# Side-chain swaps in a minibinder for the Clp protease proteolytic subunit

The binder covers a surface made of a helix near the start of the target chain, the strands beside it and several neighbouring loops. The target is the ATP-dependent Clp protease proteolytic subunit from a flowering plant (Pentapetalae), and the binder is a helical protein of 93 residues.

Target sequence: MRGAASDAMGLLLKERIVLLGNQIDDFVADAIISQLLLLDAQDPSKDIRLFINSPGRSLSATMAIYDVVKLVRADASTVALGISASTASIILGGGTKGKRLAMPNTQIMIHQPLGGASGQAIDVEIQAREIMHNKDNVTKIISTCTGRPFEQVQKDIDRDRYMSPIEAVEYGIIDGVIDRDSIIPLIPCQKG

Starting binder: QNFFEERMDNFESIVEAFMKYFKKRNKEAYELFKKLKKLIKDIKDNKDKKEVIKKLEKILEKFMELFKDVNPEDKDFALLVIAMILSIIMMLQ

Structures and outcomes here are all computed, so every verdict reflects a prediction with no experiment behind it.

At the start, the binder's fourth helix lies across the target's helix and strands, its third helix meets the target helix, and its first reaches the loops. Each design applies one or two swaps to the template, meaning the best design so far. Swaps always refer to binder positions.

## Design 1: M84V + L86Y

What happens when the fourth helix takes a shorter side chain at 84 and an aromatic one at 86?

Result: The design scores below the template. Leu86 rests against target Ala5, Ala8, Met9 and Leu19, and tyrosine keeps these contacts except Ala8. Val84 only grazes target Leu81, which methionine packs against. A poorly fitting ring or the shorter reach could be responsible, but the paired swaps cannot be separated.

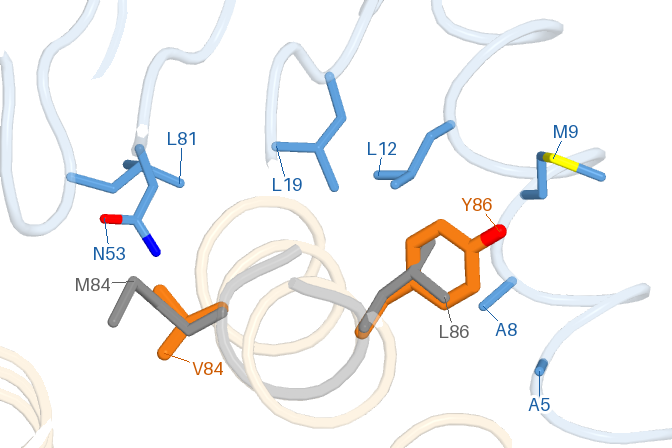
M84V + L86Y near target Ala5, Ala8, Met9, Leu19 and Leu81, with old side chains gray, new ones orange and target residues blue. Here and below, any dashes link polar atoms that lie close in one sampled model; a bond that most other predictions lack is treated as absent in the text.

## Design 2: M90D

How does an acid fare in place of methionine near the end of the fourth helix?

Result: It scores below the template. Met90 lies against target Leu19, Gly21 and Asn22, whereas aspartate reaches only Asn22, forming a hydrogen bond. That bond probably cannot repay the lost packing and the cost of drawing a charge away from water.

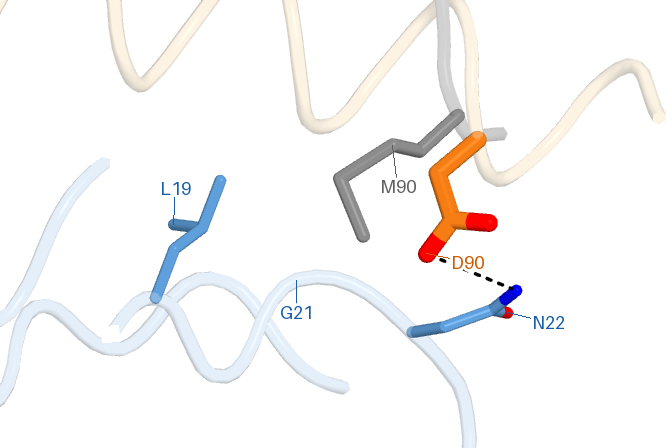
M90D beside target Leu19, Gly21 and Asn22.

## Design 3: L60G

What follows from removing a side chain on the third helix?

Result: The score falls below the template's. Leu60 covers Ala4 and Ala8 on the target helix, while glycine makes no lasting contact. Small alanines leave room for a larger nonpolar partner, so the swap likely opens a gap. Glycine may also loosen the binder's helix.

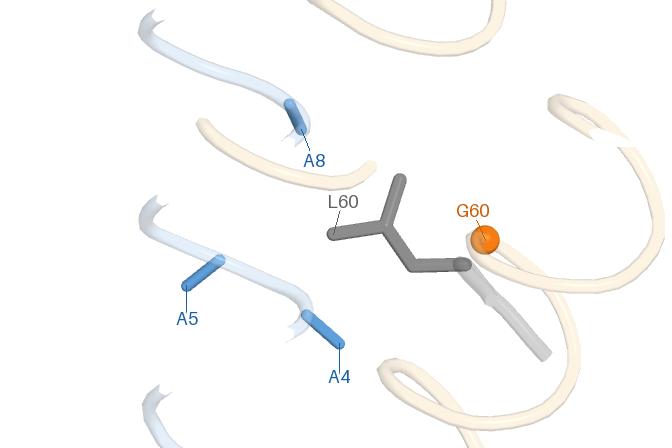
L60G opposite target Ala4, Ala5 and Ala8.

## Design 4: L79F + M84I

What do a ring at 79 and a branched side chain at 84 do to the fourth helix's fit?

Result: The two designs score about level, so the template stays. Phe79 meets the same target residues as leucine: Leu11, Leu12, Glu15 and Ile17. Ile84 scarcely reaches target Leu81, and binder Lys75 loses its salt bridge to target Glu15. The site around 79 seems to accept either hydrophobic shape.

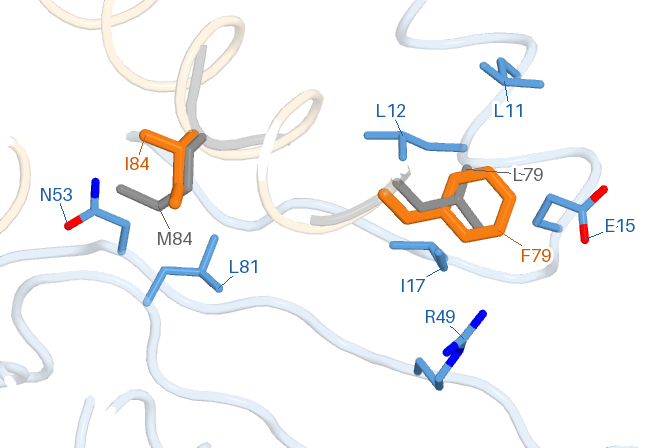
L79F + M84I with target Leu11, Leu12, Glu15, Ile17 and Leu81.

## Design 5: E57Y + F77L

How does the binder respond to gaining a ring on its third helix and losing one on its fourth?

Result: This pair scores below the template. Glu57 lies against target Arg2, while tyrosine contacts Met1 and Ala5 instead. Leu77 keeps phenylalanine's contact with target Ile183. Removing an acid beside an arginine may hurt, although no salt bridge is modelled there and neither swap is tested alone.

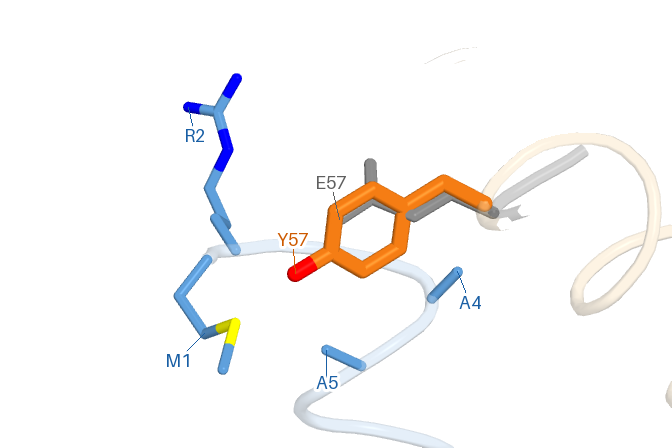
E57Y near target Met1, Arg2, Ala4 and Ala5.

## Design 6: F3A + E61S

What is the effect of trimming side chains on the first and third helices?

Result: The score is essentially unchanged, and the template stands. Phe3 leans on Pro55 in a target loop, while alanine merely brushes target Ile83. Position 61 skims target Ala4 as either glutamate or serine. Both original side chains appear dispensable.

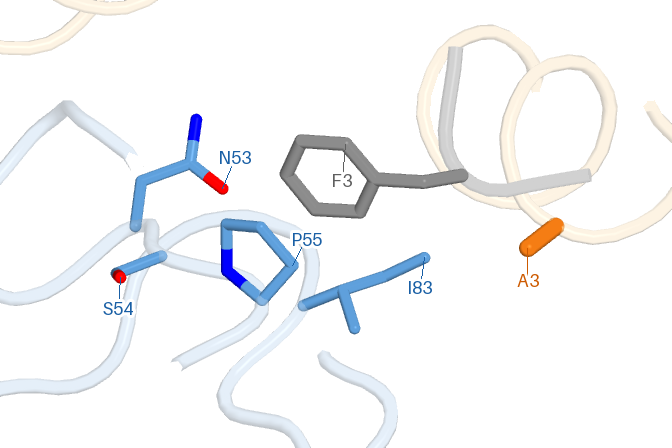
F3A near target Pro55 and Ile83.

## Design 7: L80M + S87V

What comes of a flexible side chain at 80 and a nonpolar one at 87, both on the fourth helix?

Result: The design scores above the template and replaces it. Leu80 contacts target Leu81 and Met103; methionine keeps both and extends to Phe51 and Ile178. Ser87 touches target Leu19 and hydrogen-bonds to Asn53, while valine gives up the bond and packs against Leu19, Gly21 and Asn53.

Fuller nonpolar coverage of the strands and adjoining loops plausibly explains the gain, though the credit belongs to the pair. Both swaps carry forward.

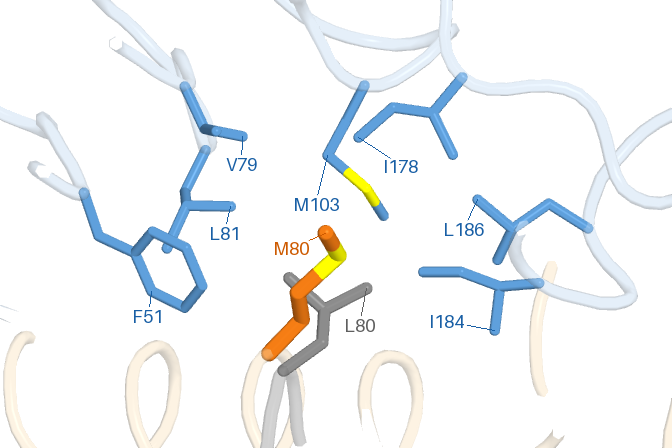
L80M among target Phe51, Leu81, Met103 and Ile178.

## Design 8: M90Q

How does a neutral amide compare with methionine at 90?

Result: It scores on a par with the template and is not kept. In this template Met90 rests on target Gly21, while glutamine lightly touches Met9, Leu19, Gly21 and Asn22. Since aspartate scores below methionine in Design 2, the trouble there may be charge or short length, more than polarity itself.

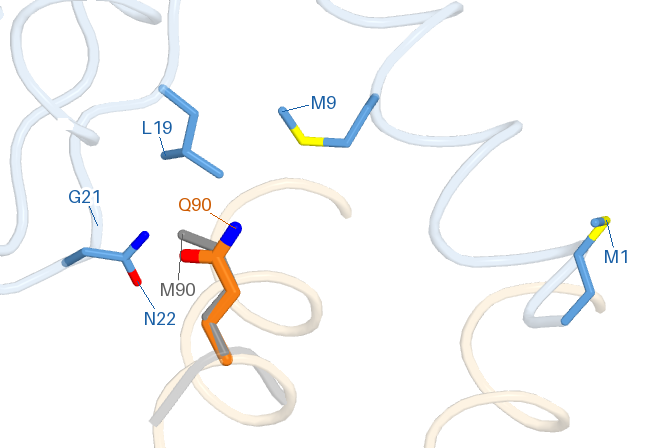
M90Q near target Met9, Leu19, Gly21 and Asn22.

## Design 9: E61R

What does reversing a charge on the third helix do?

Result: The score holds about steady, leaving the template in place. Glu61 hardly reaches target Ala4, whereas arginine packs against it and forms a salt bridge with target Asp7. Meanwhile binder Leu60 loses contact with target Ala5. Salt bridges near water often add little, which may apply here.

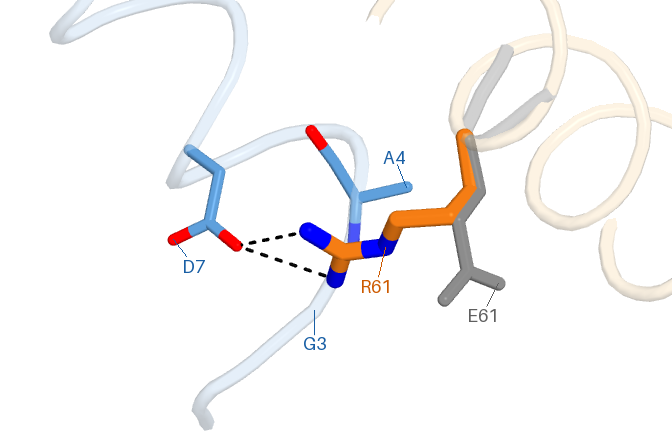
E61R beside target Ala4 and Asp7.

## Design 10: Q93E

Does an acid at the binder's last position matter?

Result: This design and the template score much the same, and the swap is dropped. Gln93 only grazes target Met1, and glutamate has no stable partner. The loop position seems too peripheral to have much influence.

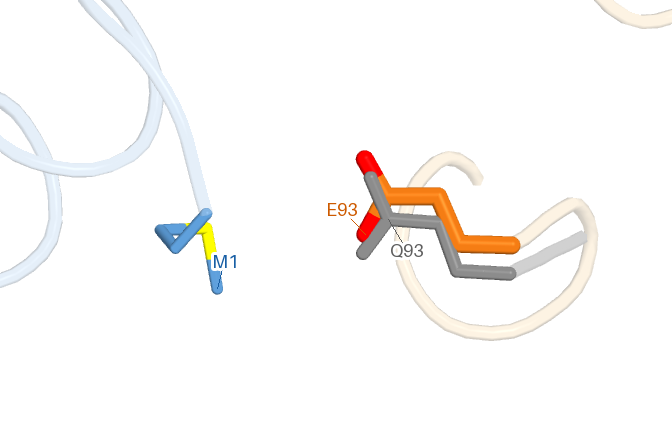
Q93E near target Met1.

## Design 11: E6F + M80A

What happens when bulk is added to the first helix and removed from the fourth?

Result: The design scores about even with the template, which remains. Glu6 skims target Ile83 and Tyr162, while phenylalanine packs against both and Gln107. Ala80 retains only faint contact with target Phe51, Leu81 and Met103, and loses Ile178. A gain at 6 may offset a loss at 80, or both may matter little.

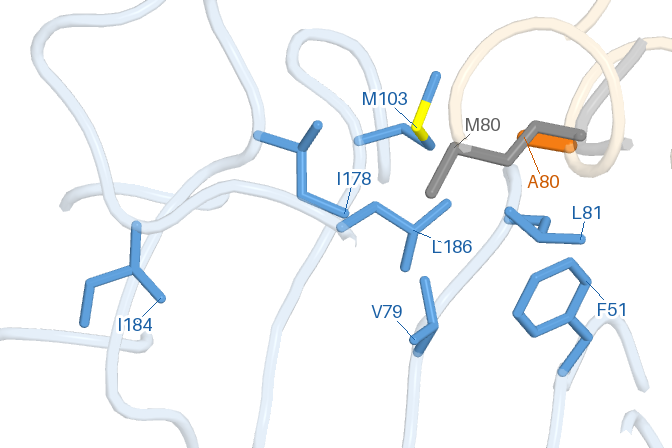
M80A facing target Phe51, Leu81, Met103 and Ile178.

## Design 12: V87L

How does a longer hydrophobic side chain sit at 87?

Result: It scores roughly level, so valine stays. Leucine keeps target Leu19 and Asn53 but loses Gly21. Binder Arg7 gives up its hydrogen bonds to the target backbone at Gly21 and Asn53, while binder Asn10 gains one at target Gly82. The first helix appears to adjust around the extra bulk at little net cost.

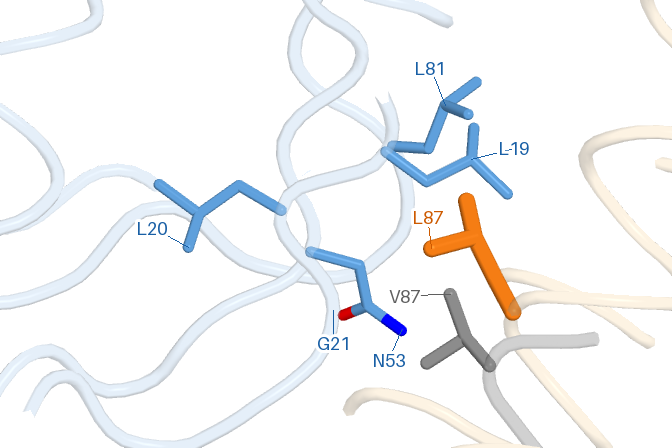
V87L beside target Leu19, Gly21 and Asn53.

## Design 13: N10I + M90D

What results from a nonpolar residue on the first helix combined with aspartate at 90?

Result: The combination scores below the template. Asn10 packs against target Gly82 and Ile83 and hydrogen-bonds to the backbone of Asn105. Isoleucine contacts Gly82 and Gln107, but its side chain cannot make that bond. Asp90 loses target Gly21 and just brushes Asn22. M90D alone lowers the score in Design 2, so it could explain this drop, leaving the effect of N10I uncertain.

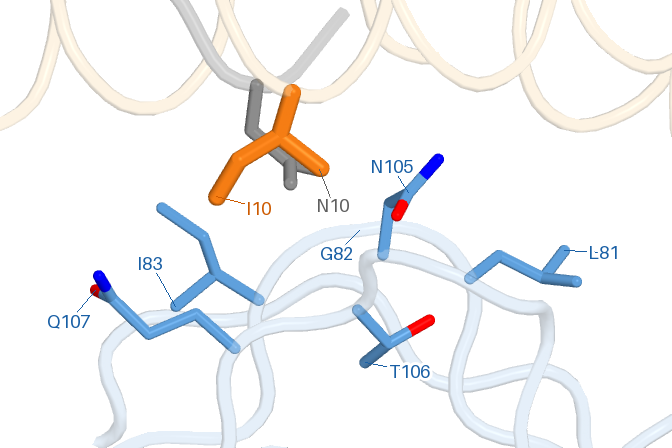
N10I near target Gly82, Ile83, Asn105 and Gln107.

## Design 14: E6I + V87S

How does isoleucine at 6 work alongside a return to serine at 87?

Result: There is no clear change in score, and neither swap is kept. Ile6 packs against target Ile83 and Tyr162, which glutamate only skims. Ser87 regains its hydrogen bond to target Asn53 but lacks valine's Leu19 contact. As in Design 11, new packing at 6 could mask a loss elsewhere, so valine's own contribution remains unresolved.

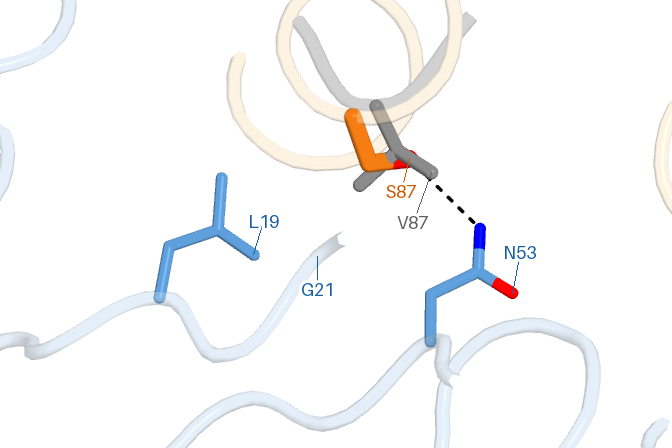
V87S beside target Leu19, Gly21 and Asn53.

## Design 15: F33L

What does a smaller hydrophobic residue do in the second helix?

Result: It scores above the template and is carried forward. Neither phenylalanine nor leucine makes lasting contact with the target. Elsewhere, binder Glu61 settles against target Ala4, while binder Leu60 and Ile82 lose target Ala5 and Ala8, respectively. These contacts do not explain the gain, though a shift in the binder's internal packing is possible.

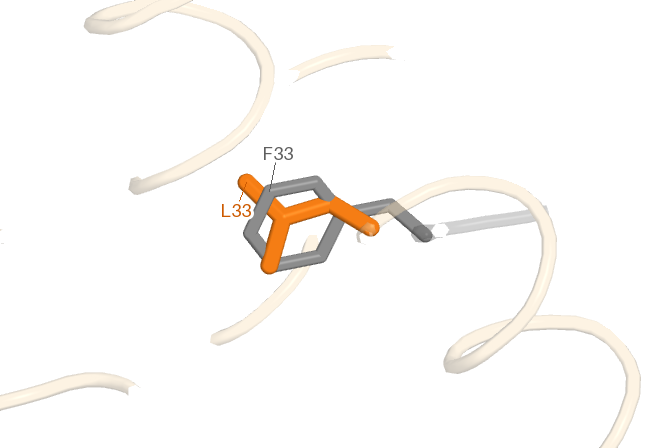
F33L, with no target residue close enough to be drawn.

## The final design

The best design is Design 15, carrying F33L + L80M + S87V. It scores above the starting binder, and its interface is predicted with confidence.

Final binder: QNFFEERMDNFESIVEAFMKYFKKRNKEAYELLKKLKKLIKDIKDNKDKKEVIKKLEKILEKFMELFKDVNPEDKDFALMVIAMILVIIMMLQ

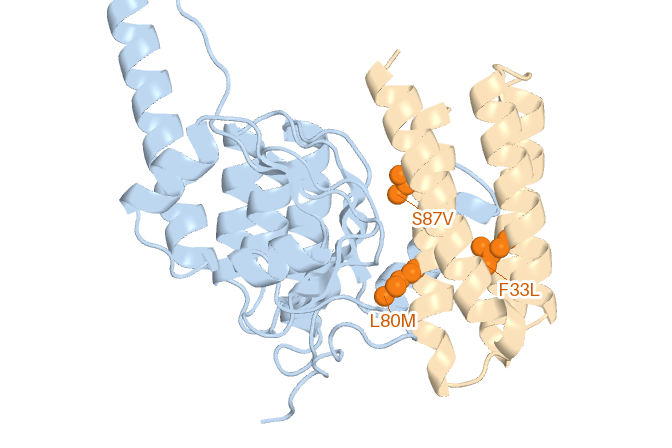
The final complex, with the target pale blue, the binder pale orange and side chains that differ from the start as orange spheres.

## What this target wants from a binder

The predictions favor a broad nonpolar face. Binder Leu60, Met64, Leu79 and Leu86 cover the target helix between Ala4 and Glu15, and phenylalanine also appears acceptable at 79. Over the strands and loops, the favored pairing is Met80 against target Phe51, Leu81 and Met103 with Val87 against Leu19, Gly21 and Asn53. Leucine serves about equally at 87. Position 90 suits a long, uncharged side chain such as methionine or glutamine, and leucine is preferred to phenylalanine at 33, away from the interface.

Polar contacts border this face in the final model, although no swap tests them alone. Binder Arg7 hydrogen-bonds to target Gly21 and Asn53, binder Asn10 and Ser13 bond to target Asn105, and binder Asp76 pairs with target Arg49. Binder positions 3, 61 and 93 seem permissive.

The predictions argue against glycine at 60 and aspartate at 90. They also disfavor M84V + L86Y and E57Y + F77L as pairs, without showing which member is responsible.